# Designing a minibinder for a Desulfovibrio anti-sigma factor antagonist

The target is an anti-sigma factor antagonist from Desulfovibrio.

Target sequence: MGTLTITRQATALIVQLYGELTLQTAPDFRKDIESAVNDNQTEYLVLDLSKVSFIDSSGIGMLVALKTQMTNRSISVFLLNPSEQARTTLQLVQLTSFFHILTGEDAMLTILPE

Starting binder sequence: GPYDEAYRQWEERGLAAAFERLLPLQKEFRSVALEIEAEGDPNSPELFDRLYSVTGKLDKLKREIAAEQAAAAAQ

All the structures and binding effects described here are computed predictions, with no bench measurements behind them.

## The binder's third helix and N-terminus

Q: What does the binder swap Y52T do to the starting design, our first incumbent?

A: It is expected to hurt badly. Tyr52, on the binder's third helix, lies against the target's Gly61 and Met62. With threonine there, the model cannot place the binder reliably. Glycine has no side chain, so a broad ring can lie close to it, and threonine is probably too short to cover that surface.

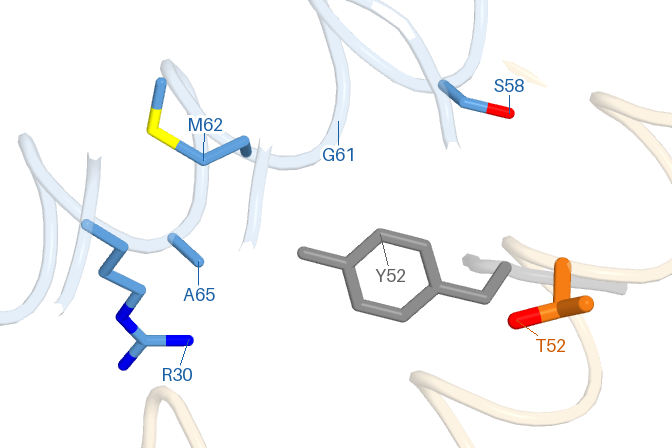
Y52T near the target's Ser58, Gly61 and Met62, with the old side chain in gray, the new one in orange and target residues in blue. Throughout, dashed lines are the polar contacts of just the one model drawn; the text counts only contacts that most of the models share.

Q: How does P2H, in the binder's opening loop, fare?

A: The mutant scores below the incumbent. His2 keeps the backbone hydrogen bond that Pro2 makes to the target's Gln94 and adds packing against it, while the binder's Pro42 picks up the target's Thr68. These gains do not explain the decline, though proline's rigidity may have been useful.

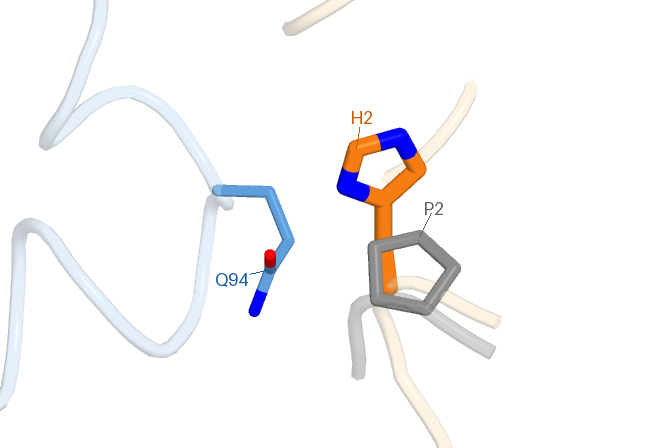
P2H beside the target's Gln94.

## Along the binder's second and third helices

Q: What comes of L34I on the second helix?

A: Predicted affinity is about the same, so the incumbent stays. Leu34 only grazes the target's Phe98, and so does isoleucine. Moving a branch within a side chain of the same size apparently does nothing to close the gap.

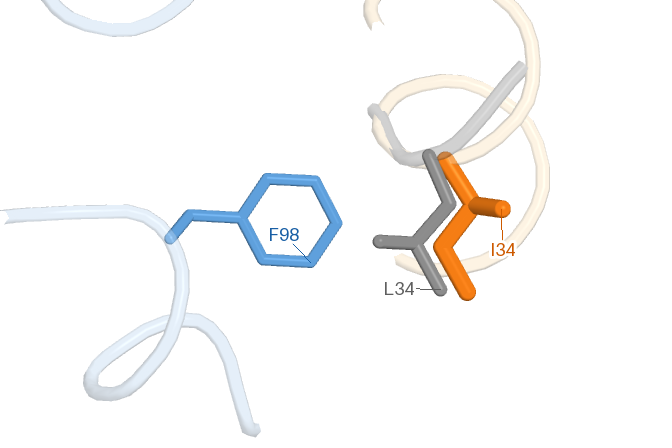
L34I next to the target's Phe98.

Q: Back on the third helix, what about Y52L?

A: It underperforms in silico by a wide margin. No dependable complex emerges to replace the one in which Tyr52 meets the target's Gly61 and Met62. Leucine is larger than threonine, more hydrophobic and better suited to a helix, yet it also falls short. This suggests that tyrosine's reach, flat ring or hydroxyl matters.

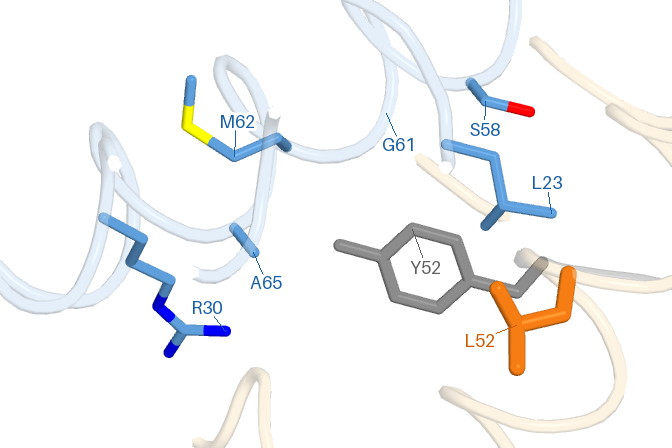
Y52L with the target's Ser58, Gly61, Met62 and Ala65.

Q: How does the binder respond to R30T?

A: Predicted affinity is far lower. The binder's Arg30, on the second helix, hydrogen-bonds to the backbone of the target's Gln94 and rests against Gln94 and Leu95. The mutant's position on the target is uncertain. Threonine likely lacks the length for either the packing or the hydrogen bond.

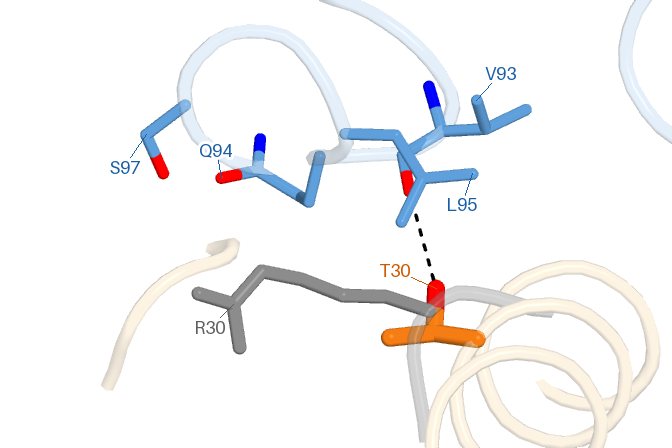
R30T facing the target's Val93, Gln94, Leu95 and Ser97.

Q: Further along that helix, what is the effect of E37S?

A: This mutant scores far below the incumbent. Glu37 forms a salt bridge with the target's Lys67 and leans on its Phe98. Serine is short and uncharged, so it presumably gives up both interactions, and the model no longer finds a convincing binding arrangement.

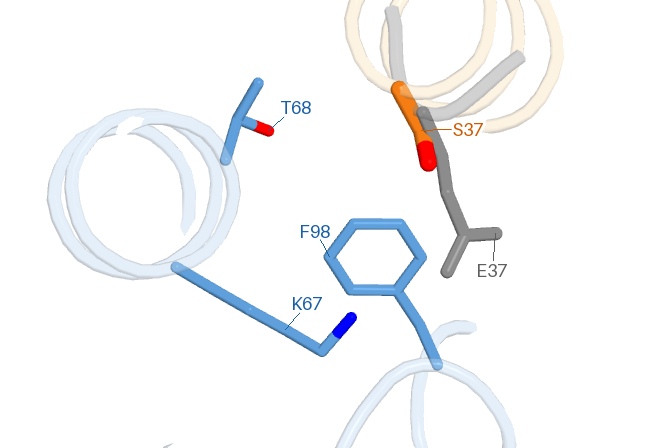
E37S near the target's Lys67, Thr68 and Phe98.

## Around the target's Leu92 and Gln94

Q: Where does Y3R, on the binder's first helix, leave the design?

A: It is expected to hurt a great deal. Tyr3 sits against the target's Gln94, whereas the arginine mutant cannot be docked with confidence. A flexible, charged chain may be a poor substitute for a ring that offers glutamine a flat surface.

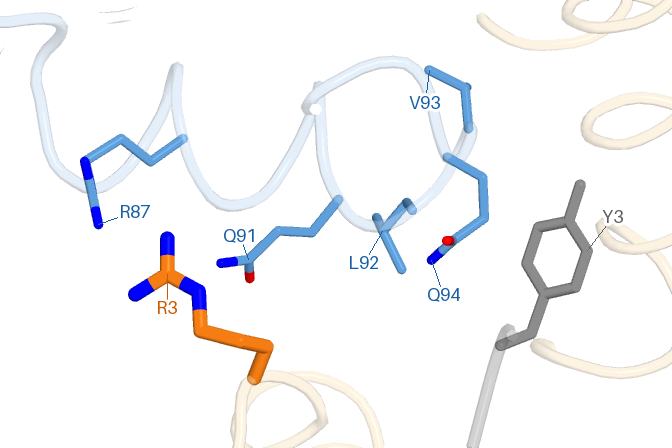
Y3R, with the mutant laid onto the earlier design's pose, near the target's Arg87, Gln91 and Gln94.

Q: What happens with F19Y on the second helix?

A: The mutant underperforms the incumbent in silico. Phe19 makes a nonpolar contact with the target's Leu92, and with tyrosine the modelled placement becomes unreliable. The only chemical addition is a hydroxyl, which may be costly to accommodate in hydrophobic surroundings.

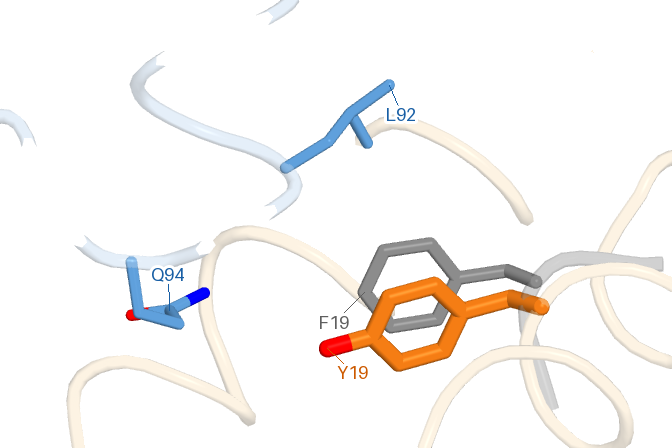
F19Y beside the target's Leu92 and Gln94.

Q: And A6I, on the first helix?

A: It scores about level with the incumbent and is not kept. Ala6 hardly reaches the target's Leu92, while Ile6 settles against both Gln91 and Leu92. The extra contact brings no predicted gain, perhaps because isoleucine's weaker preference for helices offsets it.

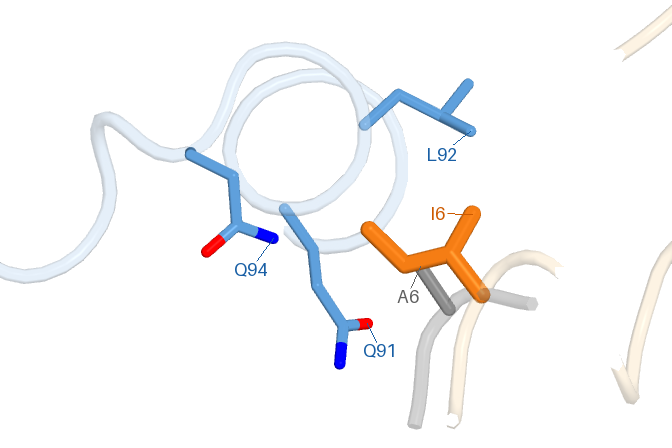
A6I with the target's Gln91, Leu92 and Gln94.

## The middle of the interface

Q: What does L51F do on the third helix?

A: Predicted affinity is much lower. Leu51 fits against the target's Gly61 and Val64, and the phenylalanine mutant has no trustworthy bound structure. Both side chains are hydrophobic, so shape is the likely problem: a rigid ring may not fit where the two helices approach closely.

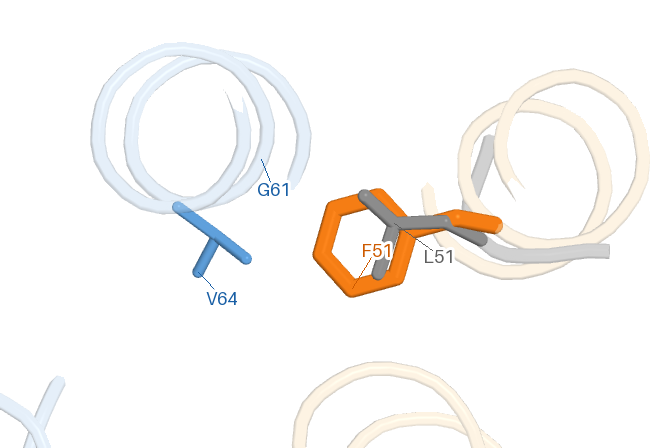
L51F opposite the target's Gly61 and Val64.

Q: What does L34F do on the second helix?

A: It outperforms the incumbent in silico and takes its place. Where Leu34 only brushed the target's Phe98, Phe34 packs against both Leu95 and Phe98. The larger ring seems to span a gap that leucine and isoleucine leave open.

The gain comes despite losses elsewhere. The binder's Pro42 parts from the target's Gln69, Tyr52 parts from Gly61, and Thr55 loses its hydrogen bond to Ser58. The mutants that follow carry Phe34.

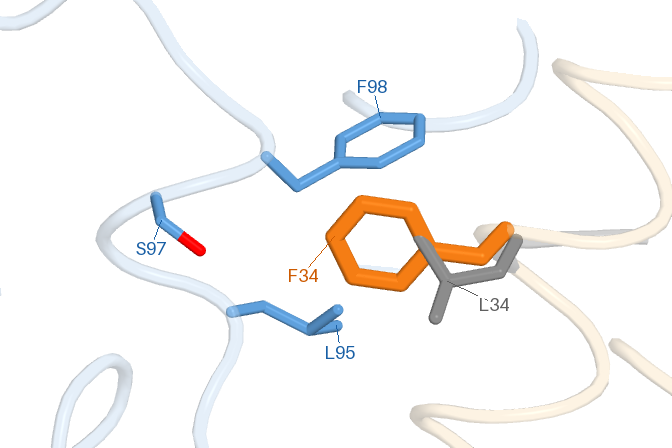
L34F with the target's Leu95, Ser97 and Phe98.

Q: How does T55A, on the third helix, compare with this new incumbent?

A: It scores below it. Ala55 still touches the target's Ser57 and Ser58, as Thr55 does, but contacts shift elsewhere. The binder's Ile36 gains the target's Val64, and Pro42 gains Thr68 and Gln69. Meanwhile Pro2, Phe19 and Phe29 lose packing on the target's Gln94, Leu92 and Ser57, respectively. Threonine's extra bulk may help seat the whole binder, since its hydrogen bond to Ser58 is already absent in the incumbent.

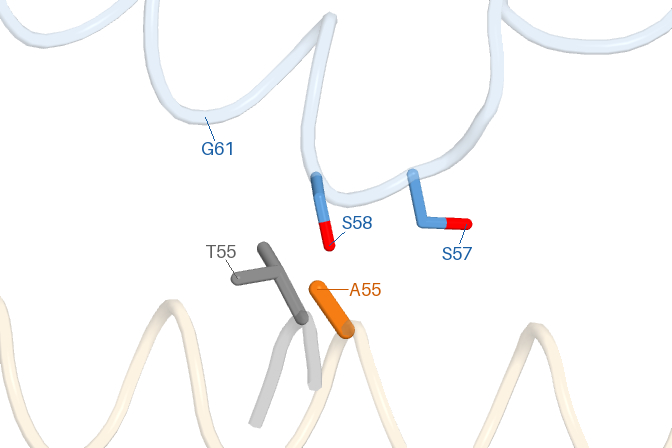
T55A near the target's Ser57, Ser58 and Gly61.

Q: What is the outcome of the binder swap R30K?

A: It is expected to hurt. Lys30 preserves arginine's packing on the target's Gln94 and Leu95 but drops the hydrogen bond to the Gln94 backbone. The binder's Trp10 also loses touch with the target's Leu92. Taken with the threonine mutant, this suggests that length and positive charge do part of the job, and arginine's hydrogen-bonding guanidinium group completes it.

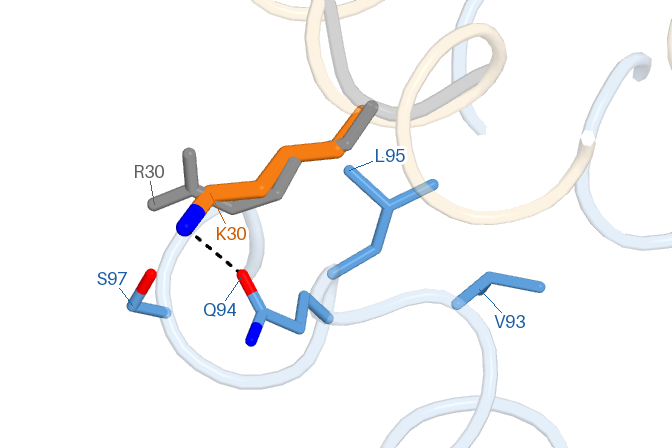
R30K facing the target's Val93, Gln94 and Leu95.

Q: One turn along the second helix, how does A33L do?

A: The mutant scores far below the incumbent. Ala33 nestles among the target's Val64, Leu95 and Phe98, and with leucine the model cannot settle on a complex. The patch is hydrophobic, but a methyl group may already fill the available space, so a larger side chain would push the proteins apart.

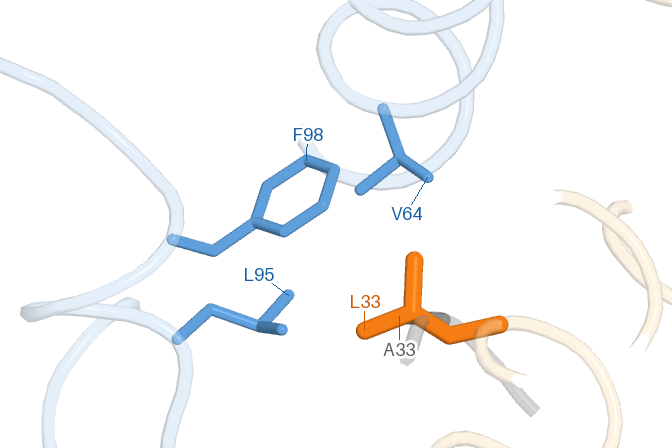
A33L among the target's Val64, Leu95 and Phe98.

## The second helix against the target's Leu92 and Lys67

Q: What follows from the binder swap Q26R?

A: Predicted affinity is lower. Gln26 rests on the target's Leu92 and Val93. Arg26 keeps those contacts, reaches Gln94, and hydrogen-bonds to the backbone of Gln91 and Leu92.

Around it, the binder's Asp4 gains a hydrogen bond to the target's Gln94, Ala6 meets Gln91, and Tyr52 regains Gly61. However, Pro2 and Tyr3 both lose their hold on Gln94, including Pro2's backbone hydrogen bond. That disruption, or the cost of putting a charge beside nonpolar residues, may outweigh the new bonds.

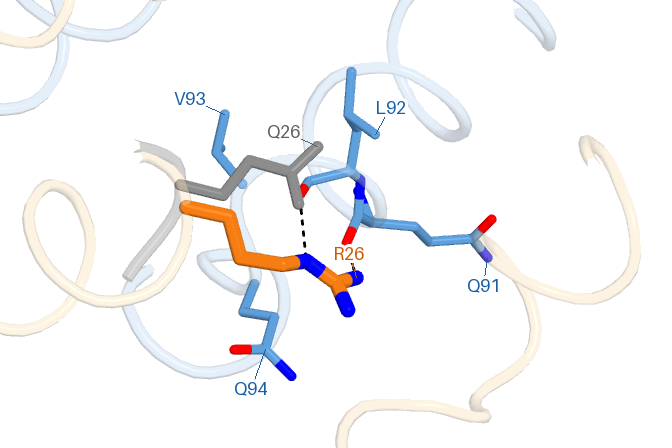
Q26R with the target's Gln91, Leu92, Val93 and Gln94.

Q: How does E37A turn out?

A: It underperforms heavily in silico, and its bound arrangement is uncertain. Alanine can neither pair with the target's Lys67 nor match glutamate's reach toward Phe98. Since alanine favors helices and still fares badly, as serine does, lost interactions are a likelier cause than a weakened helix. Neither mutant separates charge from length.

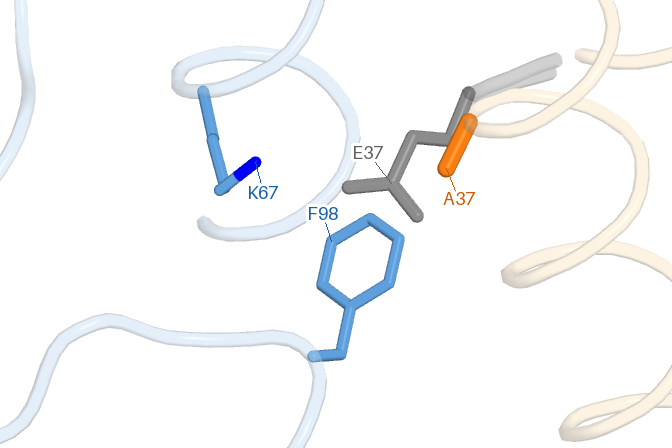
E37A near the target's Lys67 and Phe98.

Q: What does F19Y do now that the binder carries Phe34?

A: It scores below the incumbent here too. This time the model does place the binder, and Tyr19 lies against the target's Leu92 just as Phe19 does. The contacts leave the drop unexplained, but both results fit the idea that a hydroxyl is unwelcome here.

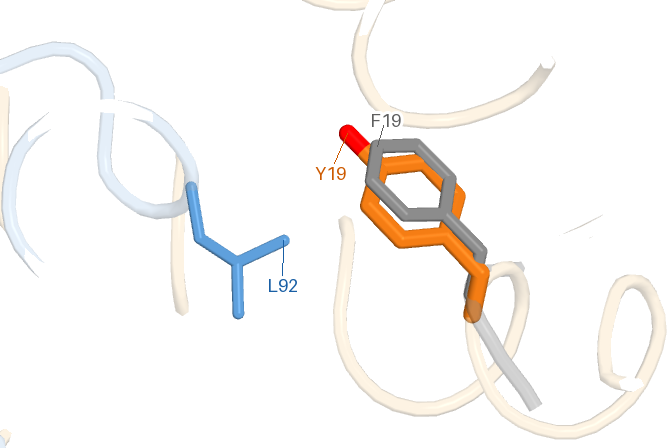
F19Y against the target's Leu92.

Q: What about Q26L?

A: It is expected to help, and the mutant becomes the incumbent. Leu26 touches the same target residues as Gln26, namely Leu92 and Val93. The benefit probably comes from covering them with a nonpolar side chain in place of an amide that prefers water. That reading also fits the poorer showing of arginine.

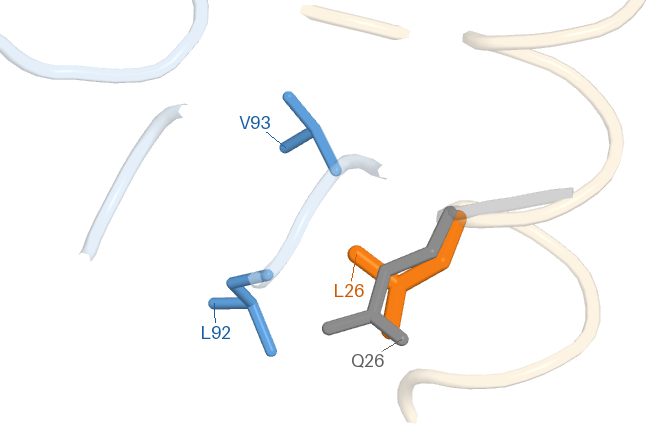
Q26L against the target's Leu92 and Val93.

## What this target wants from a binder

The best design carries L34F and Q26L. Its predicted affinity is far higher than that of the starting design, and its interface is modelled with confidence.

Final binder sequence: GPYDEAYRQWEERGLAAAFERLLPLLKEFRSVAFEIEAEGDPNSPELFDRLYSVTGKLDKLKREIAAEQAAAAAQ

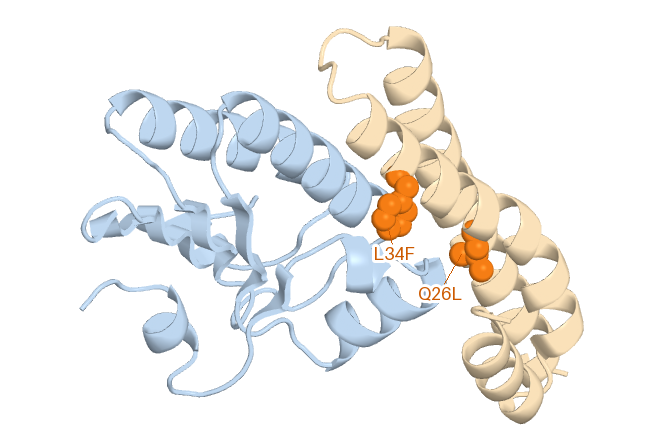
The whole final complex, with the target in pale blue, the binder in pale orange and the side chains changed by Q26L and L34F as orange spheres.

The predictions favor well-fitted nonpolar side chains over the target's Leu92, Val93, Leu95 and Phe98. On the binder, that means leucine at 26, phenylalanine at 34, and phenylalanine over tyrosine at 19. Tight spots appear to need restraint, with alanine at 33 and leucine at 51. The binder's Phe29 also spans the target's Ser57, Ile60, Gly61, Val93 and Leu95, though no mutant tests it.

Among polar contacts, the predictions favor the binder's Arg30 for the target's Gln94 backbone and Glu37 for its Lys67. They also favor keeping the binder's Pro2 and Tyr3 beside Gln94, and Thr55 against Ser57 and Ser58. Tyr52 is preferred to both smaller replacements, although it is not among the final design's main contacts. The binder's Asp59 and Lys62 add hydrogen bonds around the target's Ser57, with Asp59 close to the like-charged Asp56, but both are untested.

The computed results argue against shortening the binder's side chains at 30 and 37, crowding 33 or 51, and placing a hydroxyl at 19 or arginine at 3 or 26. Extra contacts alone are a poor guide: in these models, the target rewards side chains whose size and polarity match the surface they cover.